Substitutions in a minibinder against an RNA polymerase sigma factor

The target was an RNA polymerase sigma factor from Gammaproteobacteria: MADAPWPAALDEFLASVEIRALRIAELSTQQRDDALDLVQDAMLRFTRRYAARPPDEWTPLFWRVLQNRIHDWRRQRIRTYRLFQRTTPADGESGRGQTAAIDQIEAPQAHGAEFFQRAEAMRHLEAALRDLPRRQREAFELRVWEGLDVAGTAKAMGCSAGSVKTHLSRALHVLRQRLQGVWP

The starting minibinder was: MKEKVLEKLDDLIEAVESLAEENGELTEEPNNALDYLIDLFENGDYEEIEKLIPEGKKYTKEELKELVKKIHEAYEKYEEEFVKKVFGEE

In silico complex, binder last:
Amino acid sequence: MADAPWPAALDEFLASVEIRALRIAELSTQQRDDALDLVQDAMLRFTRRYAARPPDEWTPLFWRVLQNRIHDWRRQRIRTYRLFQRTTPADGESGRGQTAAIDQIEAPQAHGAEFFQRAEAMRHLEAALRDLPRRQREAFELRVWEGLDVAGTAKAMGCSAGSVKTHLSRALHVLRQRLQGVWP
Amino acid sequence: MKEKVLEKLDDLIEAVESLAEENGELTEEPNNALDYLIDLFENGDYEEIEKLIPEGKKYTKEELKELVKKIHEAYEKYEEEFVKKVFGEE
Repeated sequence: MADAPWPAALDEFLASVEIRALRIAELSTQQRDDALDLVQDAMLRFTRRYAARPPDEWTPLFWRVLQNRIHDWRRQRIRTYRLFQRTTPADGESGRGQTAAIDQIEAPQAHGAEFFQRAEAMRHLEAALRDLPRRQREAFELRVWEGLDVAGTAKAMGCSAGSVKTHLSRALHVLRQRLQGVWP
Repeated sequence: MKEKVLEKLDDLIEAVESLAEENGELTEEPNNALDYLIDLFENGDYEEIEKLIPEGKKYTKEELKELVKKIHEAYEKYEEEFVKKVFGEE
């Protein structure tokens, strides 16, 4: 019986997922400010709904909350897009965000050669993950990055264990092909 | 065609959100179906969206659930075919 288990244990849990949650949200939104807002919202909703549940249930529940926030964000983008009719140019989207993207790309905060190599490998992996169908990417992130077992991944994804295995197998198949020449 | 497809997609999103469960969340099939349609829209695949969303918007709740299932099945097929394309039929 931890004394006040949810103040300290909850803080440690949220800290343990924060960077990975942000990375996952950025893969879906491709905009850091939106990803930050989604992660904060997911943390607040997770806390409100599930902080009183046993901590060993928290990981799949948190990822479920985050995925639902991302789904909702994508739906709201469609409504916003319809209201403002933002895209008319033939090549529209590719040129408009370049300034911010260039700044983000060019400023690695690196110390030493091993950090550089790991950061570059991670960028290649993230690019490949961005190209995957969504459920394949999710299965990889949860099984491989987060280390959830199949049952926990299925709970987080809201699907069957068989679906998780299929999605992961497909993701690994594609990633091995895309990353083969990058990683000796 | 983009504007017509956007209107149909937005209308369907609103209708499908009425299927949300007690906690305001959609289950797997509705979520995947909407995500797939949004993916198609973002990729410019407007004709595929038109094939998946029928003309008219008067759905009974049962018809809406059946439509969601159909779109979800199309997503599952797309996911499988994407893997085949990456490997190029080897």

Every structure and binding outcome here comes from computation, not experiment.

The first candidate made L34K and I38V in the binder's second helix. Leu34 had grazed target Arg75, and Ile38 had packed against target Arg74, Arg75 and Ile78. The predicted effect on binding was strongly unfavorable, so the starting design remained the reference, the best so far. No reliable pose emerged. A smaller side chain at 38 and a positive charge near arginines were both plausible causes.

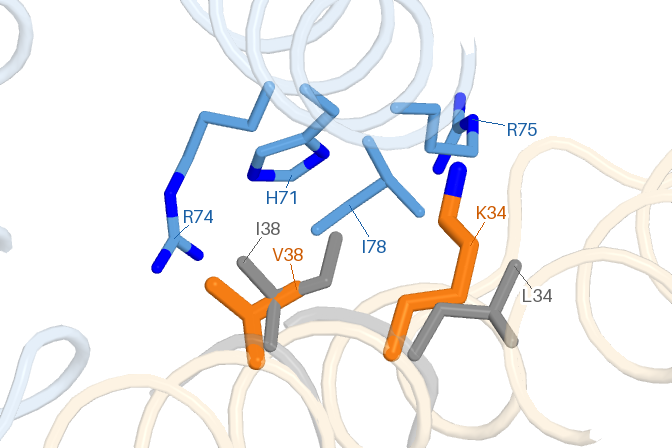
L34K and I38V overlaid on the reference pose by target His71, Arg74, Arg75 and Ile78, with old side chains gray, new ones orange and target residues blue. Here and below, any dashes link polar atoms that lie close in one sampled model; the description keeps to bonds found in a majority of the models.

D35S replaced a binder aspartate that had hydrogen-bonded to target His71, formed a salt bridge with Arg74 and rested against Arg134. The predicted outcome was a loss of affinity, and the substitution was dropped. Ser35 only brushed those residues, probably because serine lacks the charge and reach of a carboxylate.

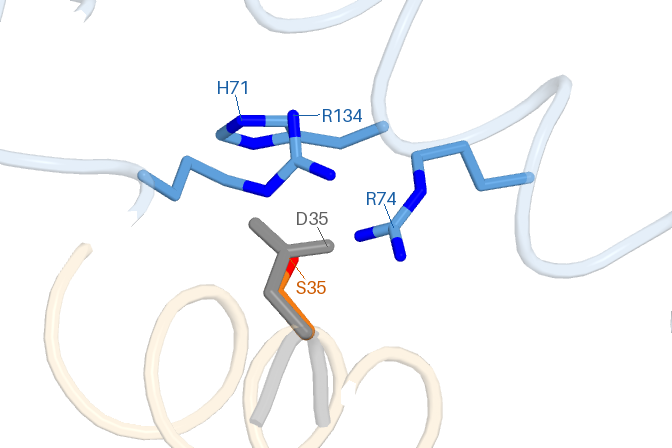
D35S with target His71, Arg74 and Arg134.

N31T and F82Y came next. Binder Asn31 had hydrogen-bonded to target Arg75, while Phe82, in the fourth helix, had packed on target Leu132, Pro133 and Val174. With this pair, the modelled interaction was reinforced, and the candidate became the reference. Thr31 packed on target His71, Tyr82 kept the old ring's contacts, and binder Leu34 settled against target Arg75. Better packing may have helped, though neither substitution was tested alone.

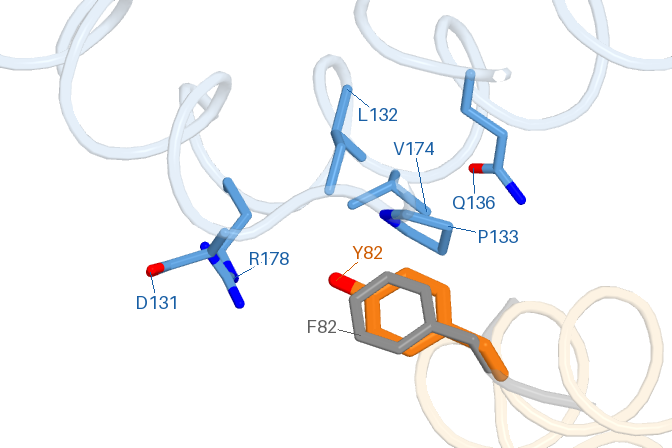
F82Y with target Asp131, Leu132, Pro133, Gln136, Val174 and Arg178.

Another candidate combined E28L, E42W and F87Y. Binder Glu28 had touched target Cys159, Glu42 had paired with target Arg74, and Phe87 had packed on target His173, Val174 and Gln177. The computed verdict on binding was strongly unfavorable, and the reference stood. The complex could not be modelled with confidence. Removing acids from a binder facing so many arginines was one possible cause.

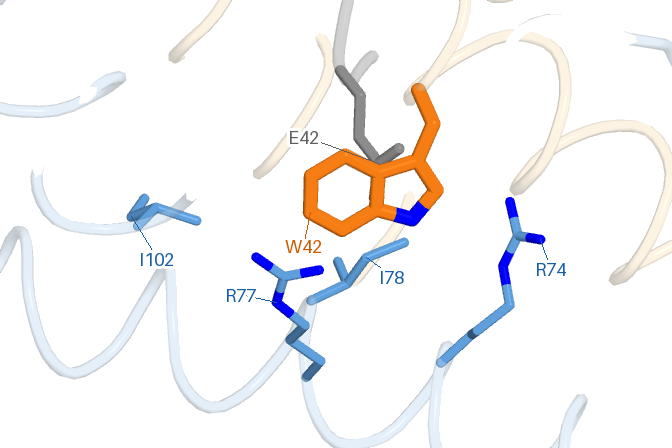
E42W with target Arg74, Arg77, Ile78 and Ile102.

L26F and D39N altered a binder loop leucine lying against target Arg75 and an aspartate salt-bridged to target Arg74. The prediction was a large loss of affinity, and neither was kept. No dependable pose was found. Asparagine resembles aspartate in shape but lacks its charge, which may have mattered, as may the bulkier ring at 26.

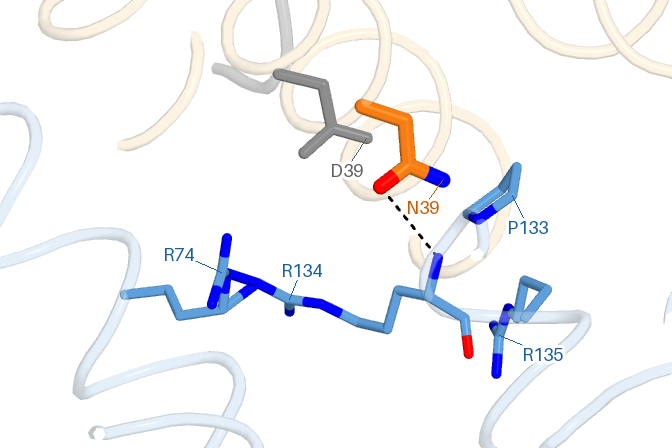
D39N with target Arg74, Pro133, Arg134 and Arg135.

I38E was tried alone, at the binder isoleucine nestled against target Arg74, Arg75 and Ile78. The predicted interaction was severely undermined, leaving the reference unchanged. The model gave no trustworthy pose. Arginine has a hydrocarbon stem as well as a charged tip, and this site probably needed a sizeable nonpolar group to cover those stems and target Ile78.

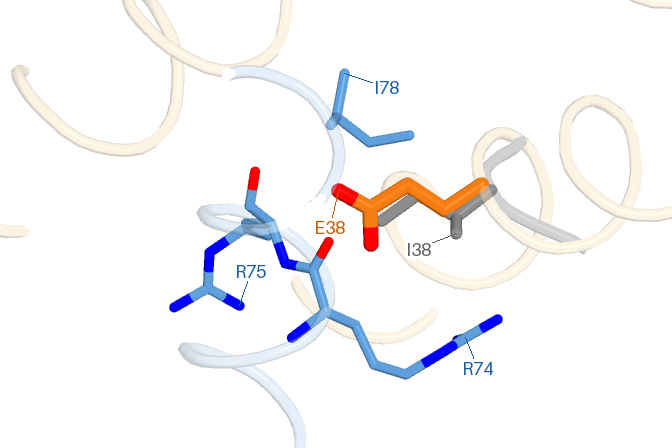
I38E overlaid on the reference pose by target Arg74, Arg75 and Ile78.

N23D, N32S and H72F were made together. Binder Asn32 had hydrogen-bonded to target Arg135, whereas Asn23, in a loop, and His72, in the fourth helix, had no stable target contact. The predicted effect was favorable, and this candidate became the reference. Asp23 formed a salt bridge with target Arg49, Ser32 only skimmed target Arg135, and Phe72 still had no steady partner. The new charge pair was the most visible explanation, but was not isolated.

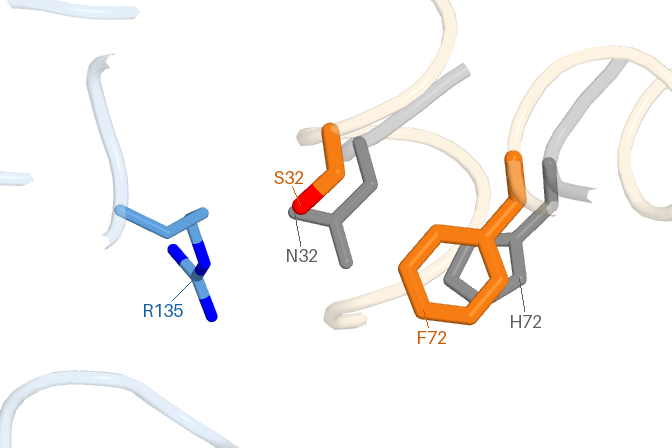
N32S and H72F, shown with target Arg135.

The next candidate carried L6R, E7K and Y82I. In the binder's first helix, Leu6 had packed on target Tyr81, Arg82 and Gln85, and Glu7 had paired with target Arg82. Binder Tyr82, besides packing, had by now formed hydrogen bonds to target Arg178 and the Asp131 backbone. Affinity was predicted to fall, and the set was discarded. Arg6 touched target Tyr81 and bonded to the Ile78 backbone, Lys7 lost contact, and Ile82 retained only target Pro133. Binder Asp10 and Asp11 also lost their salt bridges to target Arg82, suggesting that the added positive charge disturbed this acidic patch.

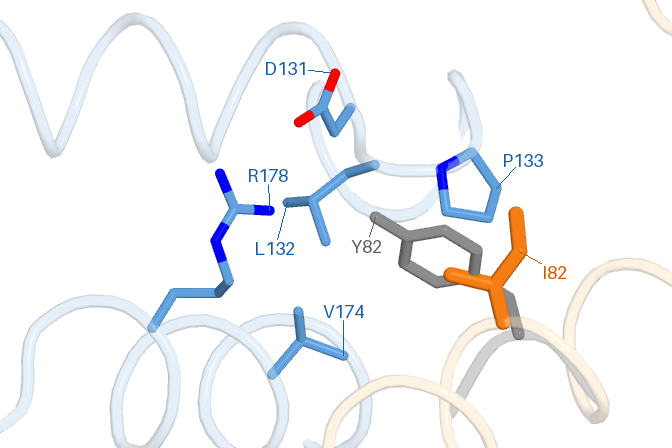
Y82I with target Asp131, Leu132, Pro133, Val174 and Arg178.

E76M changed a fourth-helix glutamate that had only grazed target Arg170. The modelled interaction was strengthened, and Met76 entered the reference. It packed against target His167, while binder Glu28 gained a hydrogen bond to target Ser163 and lost a salt bridge to Arg135. A flexible nonpolar side chain apparently served better here than an acid with no firm partner.

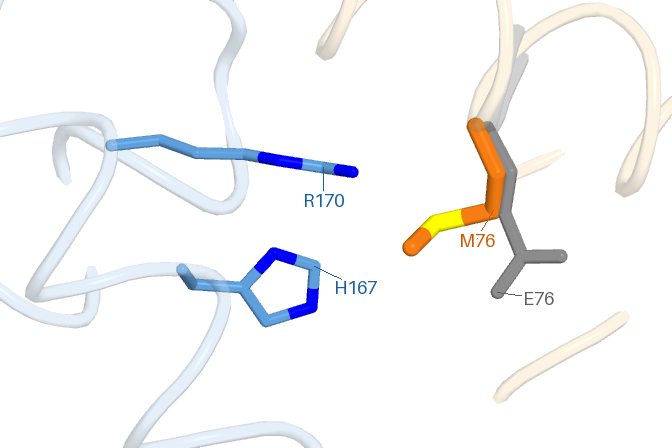
E76M with target His167 and Arg170.

E25R was paired with Y75E. The binder's loop residue Glu25 had formed salt bridges with target Arg49 and Arg64 and a hydrogen bond with Asn68. Binder Tyr75 had packed on target Pro133 and Arg135 and bonded to the latter's backbone. The computed effect was strongly unfavorable, and both were set aside. Arg25 sat near the two target arginines, presumably repelling them, and Glu75 hardly reached target Arg135.

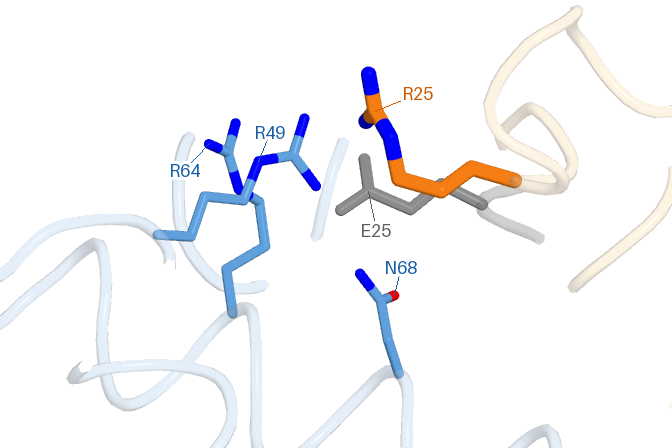
E25R with target Arg49, Arg64 and Asn68.

E25D and Y75H revisited the same binder residues, the glutamate held by target Arg49, Arg64 and Asn68 and the tyrosine on target Pro133 and Arg135. A large loss of affinity was predicted, so the reference stayed. Asp25 kept target Arg49 and Asn68 and exchanged Arg64 for Arg69, but His75 made no lasting contact. Because the loop stayed paired, losing the tyrosine was the likelier cause here, and may have hurt the previous candidate too.

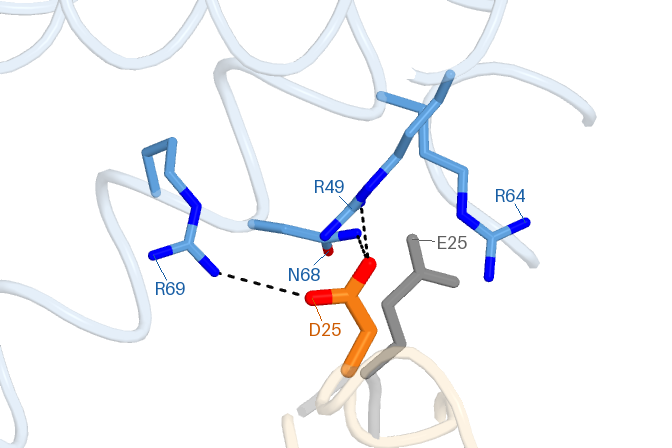
E25D with target Arg49, Arg64, Asn68 and Arg69.

L9F and I13P both lay in the binder's first helix, where Leu9 and Ile13 had packed on target Ile78, with Ile13 also against Arg75. The predicted interaction was badly weakened, and neither was retained. No convincing pose resulted. Proline lacks the backbone NH that a helix uses for hydrogen bonding and may have distorted this one, though phenylalanine could also have crowded the site.

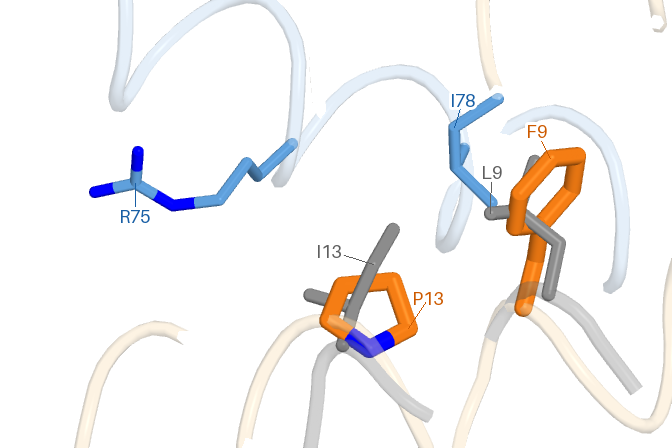
L9F and I13P overlaid on the reference pose by target Arg75 and Ile78.

L9I, E42R and V86I followed. Binder Leu9 had contacted target Ile78, Glu42 had paired with target Arg74, and Val86 had packed on target Val174, Gln177 and Arg178. The prediction for binding was strongly unfavorable, and the reference held. The pose was too uncertain to interpret. As with E42W, the acid facing target Arg74 was gone, making it a reasonable suspect, although both candidates carried other substitutions.

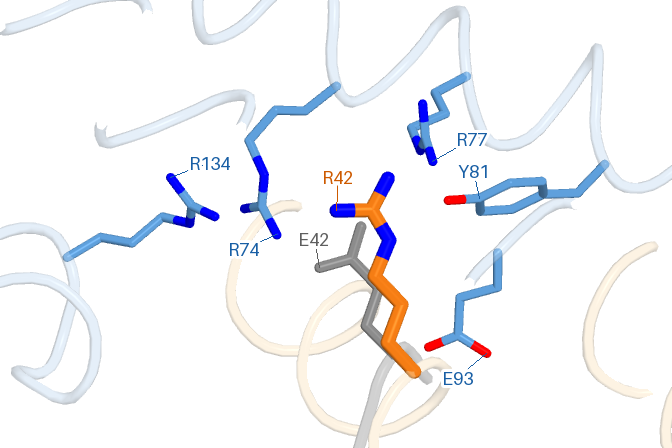
E42R overlaid on the reference pose by target Arg74, Arg77, Tyr81, Glu93 and Arg134.

E17D and E79R changed two binder glutamates. Glu17 had paired with target Arg75, close to the like-charged Asp72. Glu79 had formed a salt bridge with target Arg170, hydrogen-bonded to His167 and Gln136, and packed on Pro133. Predicted affinity dropped sharply, and the pair was not kept. The binder shifted position, and neither new residue held a steady contact. Charge reversal beside target Arg170 probably contributed, and the shorter Asp17 may have too.

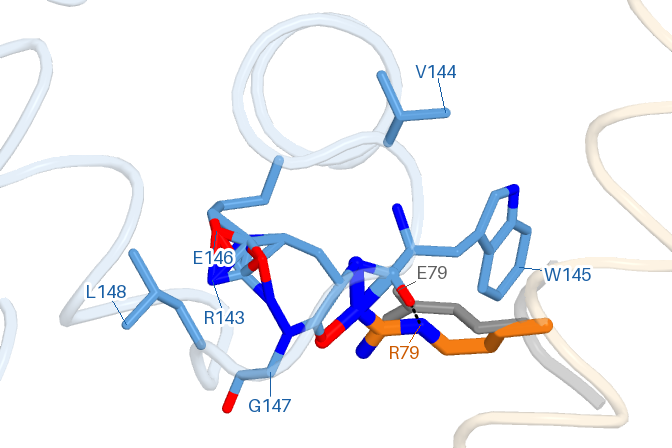
E79R with target Arg143, Val144, Trp145, Glu146, Gly147 and Leu148, the old binder overlaid on the new pose.

Y78K replaced a fourth-helix tyrosine that had packed on target Pro133. The modelled interaction was greatly undermined, and the tyrosine stayed. Lys78 found no stable partner, and distant contacts slipped, including that of binder Glu25 with target Arg64. Aromatic rings pack well against proline, so the tyrosine may have helped seat the whole binder.

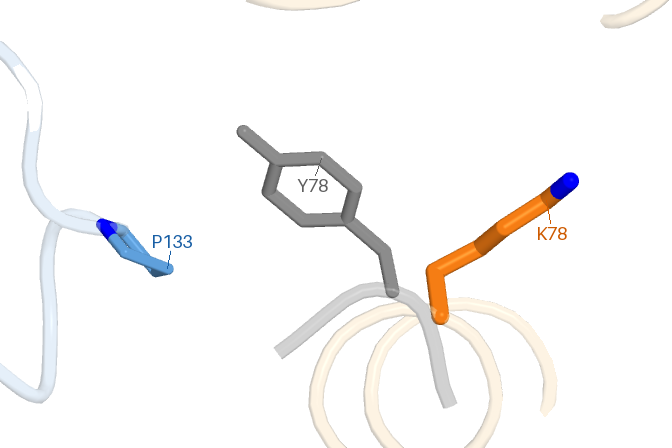
Y78K with target Pro133.

The best design overall was the reference established by E76M, which also carried N23D, N31T, N32S, H72F and F82Y. It was predicted to bind far better than the start, with a confidently modelled interface: MKEKVLEKLDDLIEAVESLAEEDGELTEEPTSALDYLIDLFENGDYEEIEKLIPEGKKYTKEELKELVKKIFEAYMKYEEEYVKKVFGEE

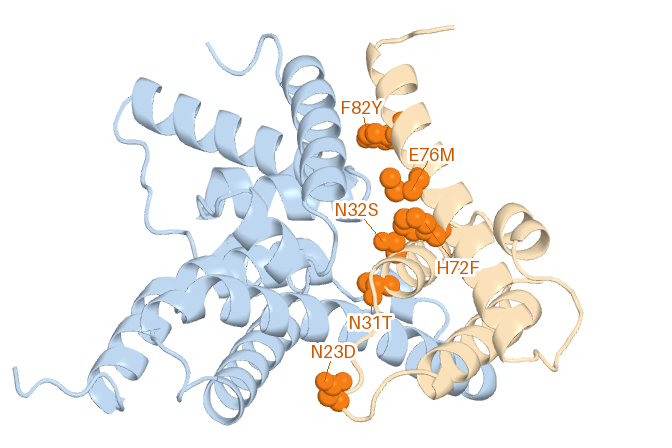
The final complex, with the target pale blue, the binder pale orange and side chains that differ from the start as orange spheres.

The predictions favored a binder that met this arginine-rich target with well-placed acids. Binder Asp35, Asp39 and Glu42 faced target Arg74, with the clearest evidence for Asp35. Binder Asp23 and Glu25 faced target Arg49, Glu79 faced target Arg170, and Glu7, Asp10 and Asp11 faced target Arg82.

They also favored nonpolar packing between those charges. Binder Leu6, Leu9, Ile13, Ile38 and Phe41 surrounded target Ile78, binder tyrosines at 75, 78 and 82 gathered around target Pro133, and Met76 covered target His167. Single substitutions supported isoleucine at 38, methionine at 76 and tyrosine at 78, while the other assignments rested on combined changes or contacts alone.

The predictions argued against adding lysine or arginine at this interface, removing firmly paired acids, shrinking the aromatic rings or putting proline in a contacting helix. They also cautioned against placing an acid wherever an arginine lay nearby, since positions 38 and 76 both did better with nonpolar side chains.